The target was a KTSC domain-containing protein from Bacteroidota.

Target sequence: MRVIGYIEHPVYKISVFSWSEKYIVKIEAGFFEQSYKFRYDEFSNWEELKLVFDEVMIEAIRKTFMQMGKDMKEARISYGNKPRKV

Starting binder sequence: SPDARELLEIARVLAELSRDERSFARSFPYLAPMVHYGAELARREGYNRLADASEKLIRAMNYGTGAEKHEAYREFRAALMSALRKLERLNN

Co-folded model of the target and the binder:
Amino acid sequence: MRVIGYIEHPVYKISVFSWSEKYIVKIEAGFFEQSYKFRYDEFSNWEELKLVFDEVMIEAIRKTFMQMGKDMKEARISYGNKPRKV
Amino acid sequence: SPDARELLEIARVLAELSRDERSFARSFPYLAPMVHYGAELARREGYNRLADASEKLIRAMNYGTGAEKHEAYREFRAALMSALRKLERLNN
């Protein structure tokens, strides 16, 4: 897996990797990560991925991260309330 | 505006969660989505000091030394409390 570029964003680090004839776009927010794969044959070059990761897609990514945070908070509370072996 | 109201709600939550630096730093990896979104909303709504401090905080928490984390935390908290006071006046 090789980093081939980045999609600039003021808050998210958006890395583009090349692996096994696929592009992999990775976005991180703390302990949370989203990853999206694309076949090479869908694009003339990797920079066309910037058109996929537009404002609408970035807003969707943000909403997904917020949901991930909410779900994990609930899961951690539930885990903390589970009976444990004594 | 809807963005300003959402920023106000996020700022209230982050103000409470950032009262203690050590606790906030330990929780930050789980709060990062909220801090990232808050930074973007702050920029859109013209709270540039908060946006700048939030971005610095994200970098410091990801890659910074203890001293850099402490400095970024202090700047973030100051900017957050300033923005929160202004947001509450505008939405009351």

All structures, and all gains, losses and ties in binding, were computed rather than measured.

## Variant 1: E55W

Editing the binder by E55W was predicted to make it bind less strongly than the starting design. Binder E55, in helix 3, had only grazed target loop residues P10 and V11. With tryptophan there, the binder could not be placed reliably, a loss that such light contacts did not explain.

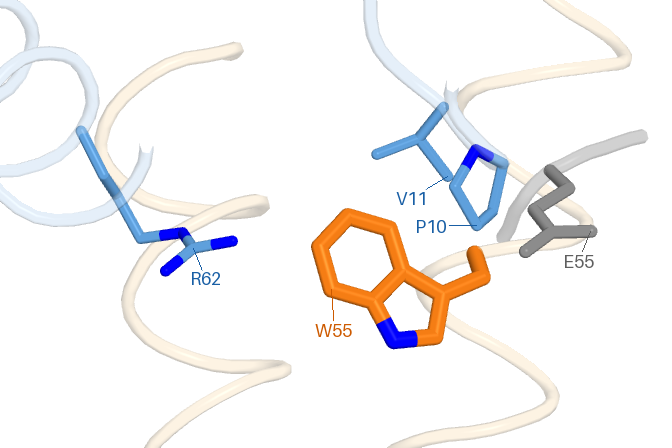
E55W beside target P10, V11 and R62, with the old side chain gray, the new one orange and target residues blue. Here and below, any dashes link polar atoms that lie close in one sampled model; a bond that most other predictions lack is treated as absent in the text.

## Variant 2: Y63W

Following Y63W, the complex showed essentially unchanged predicted binding. The helix 3 tyrosine had brushed target K13, whereas tryptophan packed against it. The closer contact brought no evident benefit, and the edit was not kept.

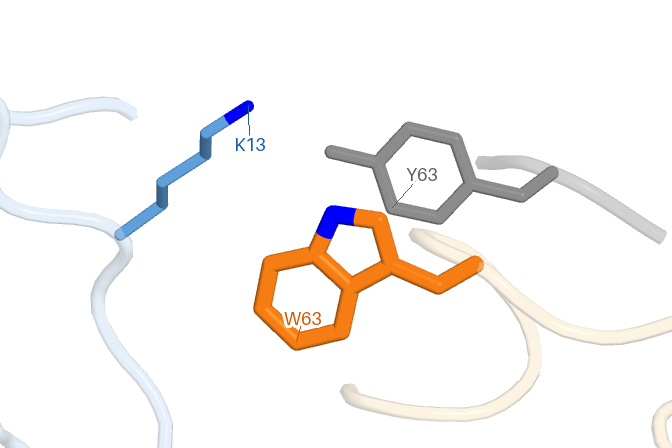
Y63W beside target K13.

## Variant 3: Y30G

With Y30G, the predicted affinity fell. Binder Y30, in helix 2, had rested against target F31 and R76 and hydrogen-bonded to the arginine. The variant had no dependable binding geometry, plausibly because glycine removed these contacts and made the helix more flexible.

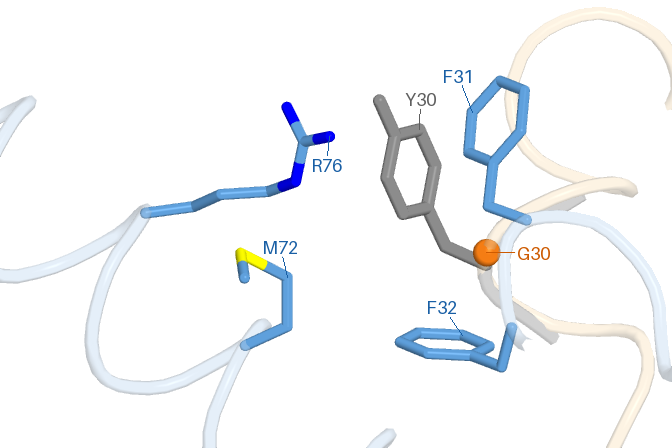
Y30G with target F31, F32, M72 and R76.

## Variant 4: P33T

Modeling suggested that P33T greatly loosened binding. Binder P33, in helix 2, had nestled against the hydrophobic target residues F32, F65 and M66. Threonine left the binder's placement uncertain, and its hydroxyl may have been costly to bury in so nonpolar a patch.

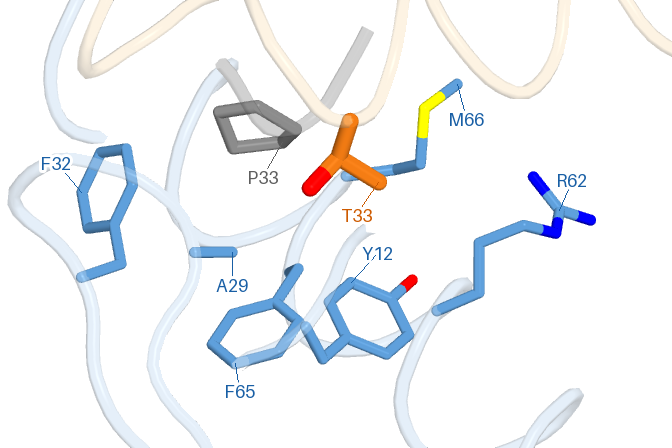
P33T among target residues including F32, F65 and M66.

## Variant 5: Y30W

Predicted binding by the Y30W variant resembled that of the best design so far, still the starting sequence. Tryptophan retained packing on target F31 and R76 and reached F32 and M72, but lost the hydrogen bond to R76. Broader packing may have offset that loss; tyrosine was retained.

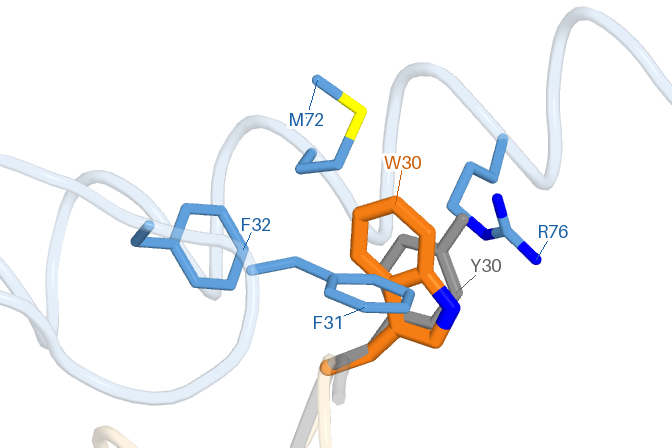
Y30W with target F31, F32, M72 and R76.

## Variant 6: P33K

When edited by P33K, the binder was expected to bind far less strongly. Proline's fit against target F32, F65 and M66 gave way to a poorly defined complex. Like threonine, the long, charged lysine probably suited this hydrophobic surface badly.

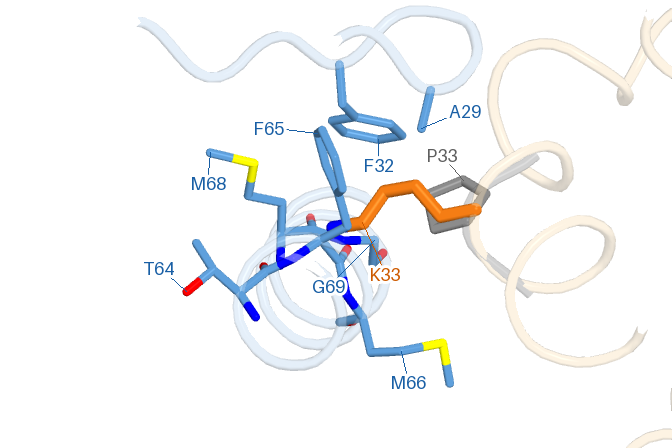
P33K laid onto the earlier design's pose, near target F32, F65, M66 and G69.

## Variant 7: Y30V

Following Y30V, computed binding was impaired. No trustworthy arrangement emerged to replace tyrosine's contacts with target F31 and R76. Since tryptophan had been tolerated, the position appeared to need the reach and flat face of an aromatic ring, which valine lacked.

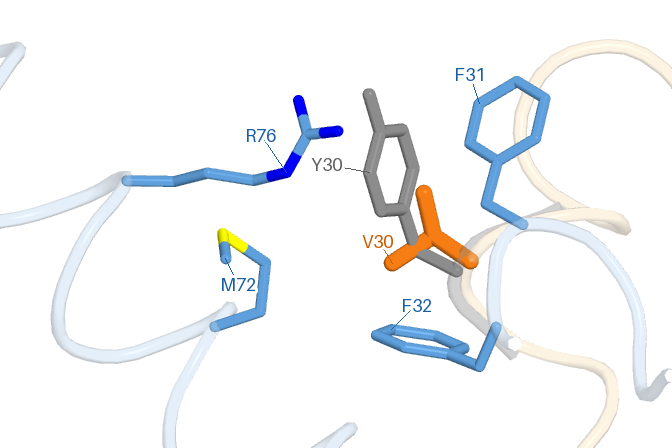
Y30V with target F31, F32, M72 and R76.

## Variant 8: A32I

With A32I, the estimated affinity dropped. Binder A32, in helix 2, had packed against A29 in a target strand. The variant could not be positioned with confidence, perhaps because a close approach between alanines left little room for a branched side chain.

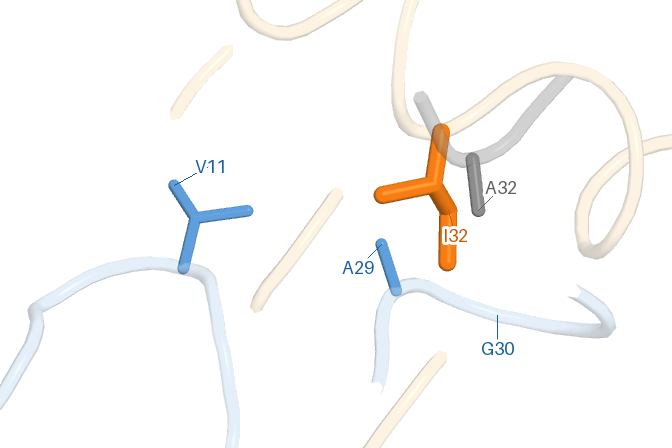
A32I near target V11, A29 and G30.

## Variant 9: P33I

The calculations suggested that P33I loosened binding. It was unclear how the binder would sit without proline against target F32, F65 and M66. Isoleucine cost less than threonine or lysine, suggesting that nonpolar character helped but could not substitute for proline's compact ring.

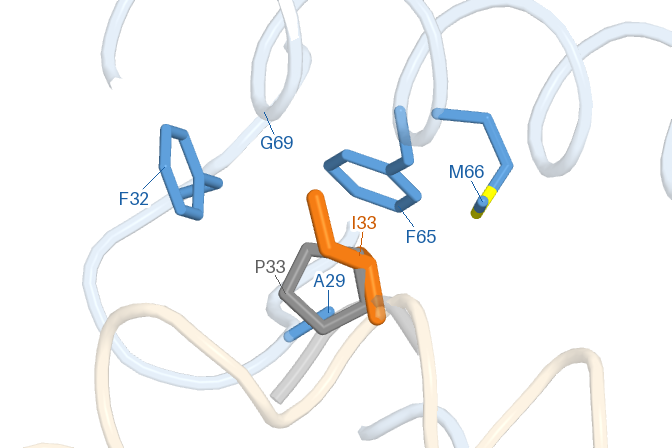
P33I among target A29, F32, F65, M66 and G69.

## Variant 10: P29M

Predicted binding by the P29M variant roughly matched that of the best design so far. Binder P29, in helix 2, had packed on target F31 and formed a main-chain hydrogen bond with it. Methionine preserved both interactions, which probably explained the tolerance, and added packing on target G30. The edit was not carried forward.

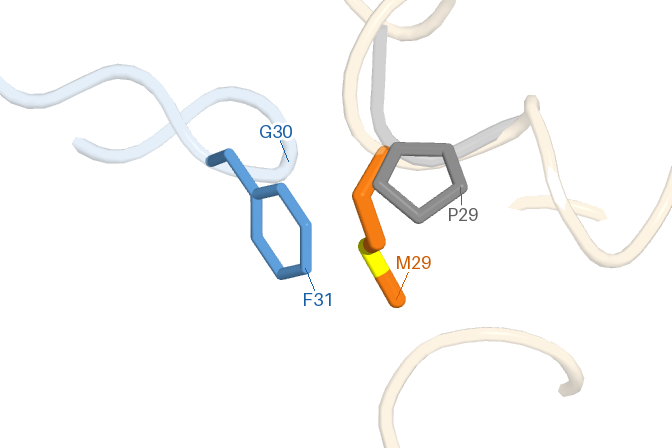
P29M beside target G30 and F31.

## Variant 11: A32Y

A binder carrying A32Y was predicted to bind less strongly. Alanine had fitted against target A29, but tyrosine yielded no convincing bound arrangement. Together with A32I, this pointed to a site too tight for bulky groups.

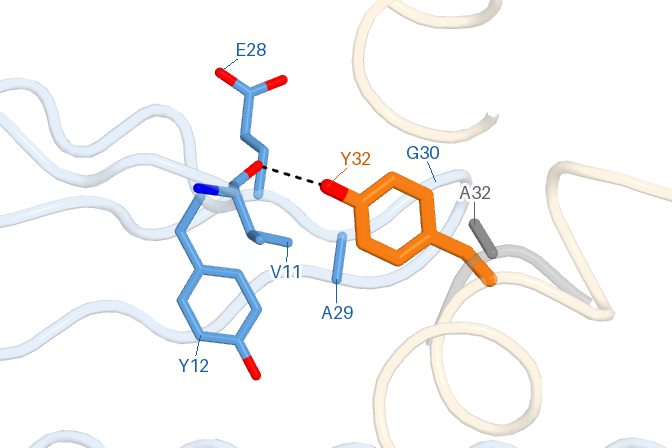
A32Y near target V11, Y12, E28, A29 and G30.

## Variant 12: E40M

Following E40M, the complex showed greatly improved predicted binding. Binder E40, in helix 2, had only skimmed target loop residues H9, V11 and Y12, whereas methionine packed against target V11, Y12 and R62. A flexible, nonpolar chain could probably cover this surface without the cost of stripping water from a carboxylate. This variant became the best design so far.

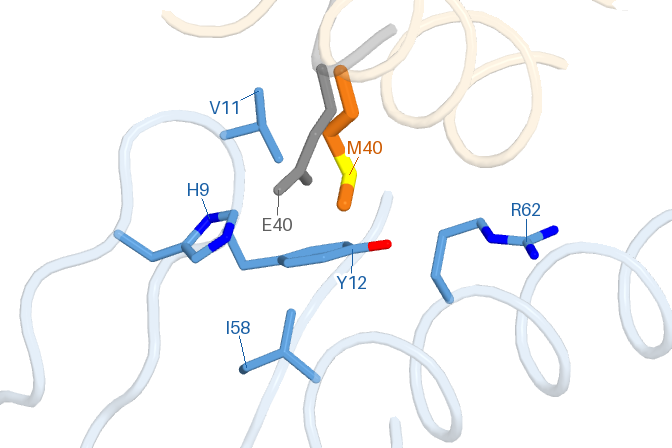
E40M among target H9, V11, Y12, I58 and R62.

## Variant 13: S27E

With S27E added to the E40M design, the predicted affinity rose. Binder S27, in helix 2, had made no consistent contact, but the longer glutamate formed a salt bridge with target R76, the likely source of the gain. Meanwhile, binder Y30 lost its hydrogen bond to that arginine and gained packing on target M72. E40M+S27E was carried forward.

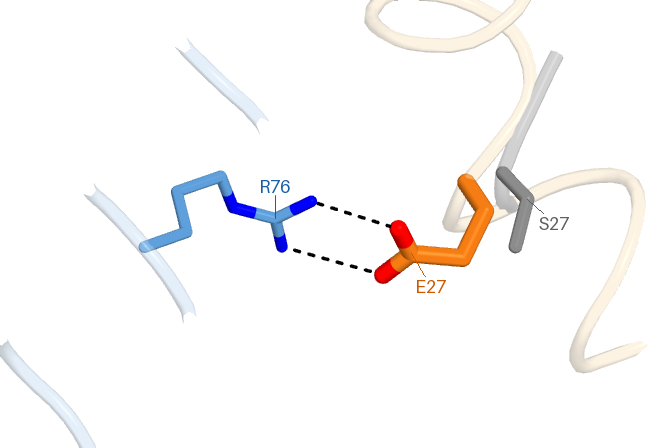
S27E beside target R76.

## Variant 14: E27Q

The modeled complex suggested that E27Q loosened binding relative to E40M+S27E. Glutamine lost the salt bridge to target R76 and found no lasting partner, although binder Y30 regained its hydrogen bond. Because glutamine was similar in size but neutral, the comparison pointed to charge as glutamate's useful feature.

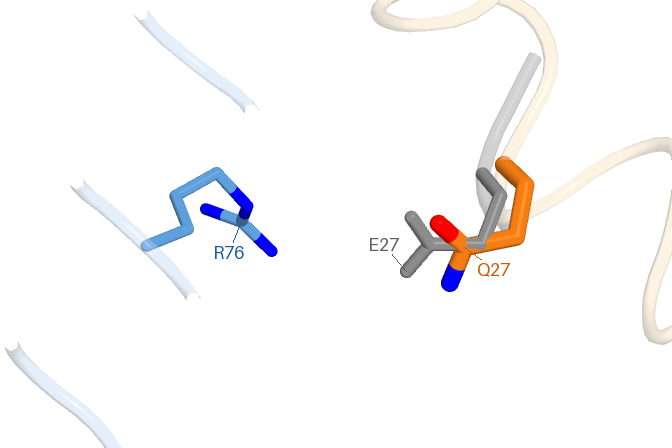
E27Q beside target R76.

## Variant 15: Y30E

Predicted binding by the Y30E variant trailed far behind that of the best design so far. The new glutamate packed on target R76 and formed a salt bridge with it, but tyrosine's contacts with target F31 and M72 disappeared, as did the bridge from binder E27. The edit apparently sacrificed aromatic packing merely to exchange one ion pair for another.

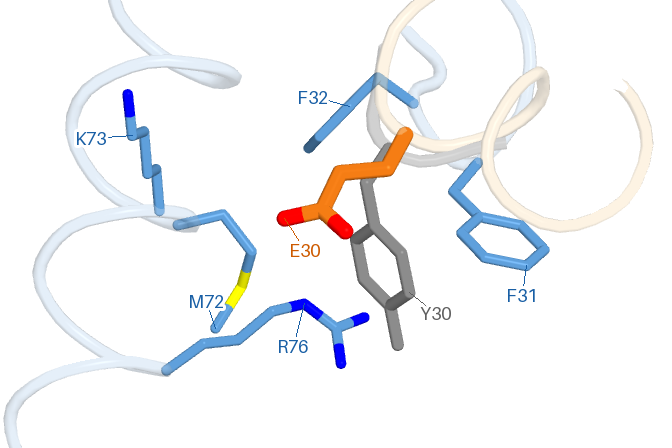
Y30E with target F31, F32, M72, K73 and R76.

## Variant 16: Y37W

The binder edited by Y37W was expected to bind less strongly. Its Y37, in helix 2, had lain against R62 and M66 on a target helix, and tryptophan additionally reached target E59 and K63. Binder P29 and E55 also gained contacts, but binder H36 lost its packing on target A29, and binder M40 on target V11 and Y12. The larger ring may have shifted the binder away from more valuable contacts.

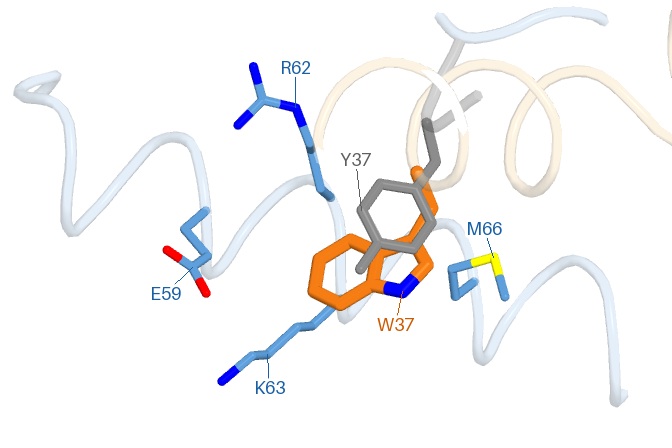
Y37W against target E59, R62, K63 and M66.

## Variant 17: Y37S

Following Y37S, predicted binding improved. Serine still packed on target R62 and M66 and added a hydrogen bond to the arginine. Target R62 also gained a salt bridge from binder E6, in helix 1, and packing from binder L41, while target M66 exchanged contact with binder P33 for binder I10. The smaller side chain probably let neighboring parts of the binder approach more closely. E40M+S27E+Y37S became the best design so far.

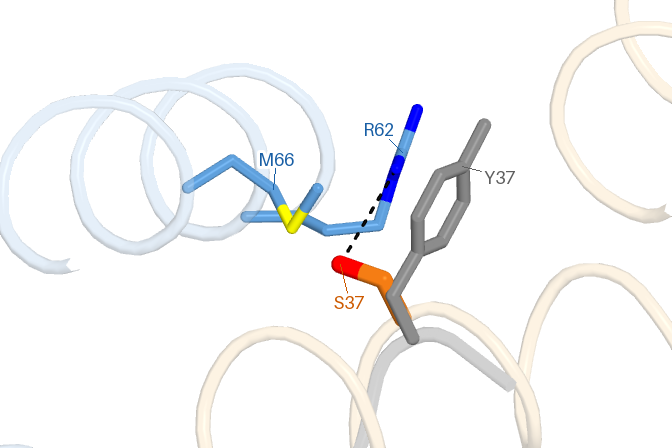
Y37S against target R62 and M66.

## Variant 18: M34L

With M34L, the computed affinity stayed about where it was. Binder M34, in helix 2, had made only glancing contact with target M66, whereas leucine packed against it. This exchange of nonpolar side chains offered no clear advantage and was not kept.

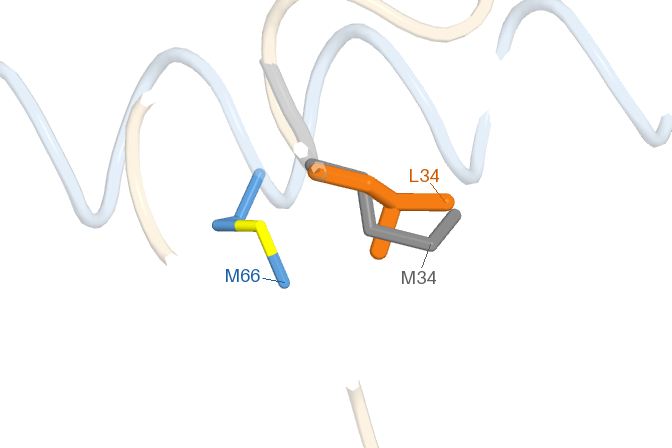
M34L beside target M66.

## The final design and the target's preferences

The best design overall carried S27E+Y37S+E40M. It was predicted to bind far more strongly than the starting design, through a confidently modeled interface.

Final binder sequence: SPDARELLEIARVLAELSRDERSFAREFPYLAPMVHSGAMLARREGYNRLADASEKLIRAMNYGTGAEKHEAYREFRAALMSALRKLERLNN

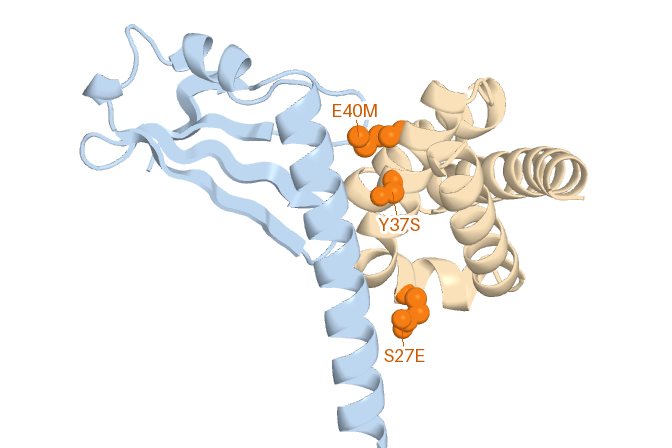
The final complex, with the target pale blue, the binder pale orange and the side chains changed by S27E+Y37S+E40M as orange spheres.

Binder helix 2 carried most of the interface. Along it, the predictions favored a negative charge at position 27 for target R76, an aromatic ring at 30 for target F31 and M72, a small alanine at 32 opposite target A29, and proline at 33 against target F32 and F65. They also favored a small hydrogen-bonding residue at 37 beside target R62, and nonpolar methionine at 40 over target V11 and Y12.

The predictions disfavored bulk at binder positions 32 and 37, tryptophan at 55, loss of the charge at 27 or the ring at 30, and every tested replacement of P33, especially the polar ones. Extra packing at binder positions 29, 34 and 63 was tolerated but brought no predicted gain.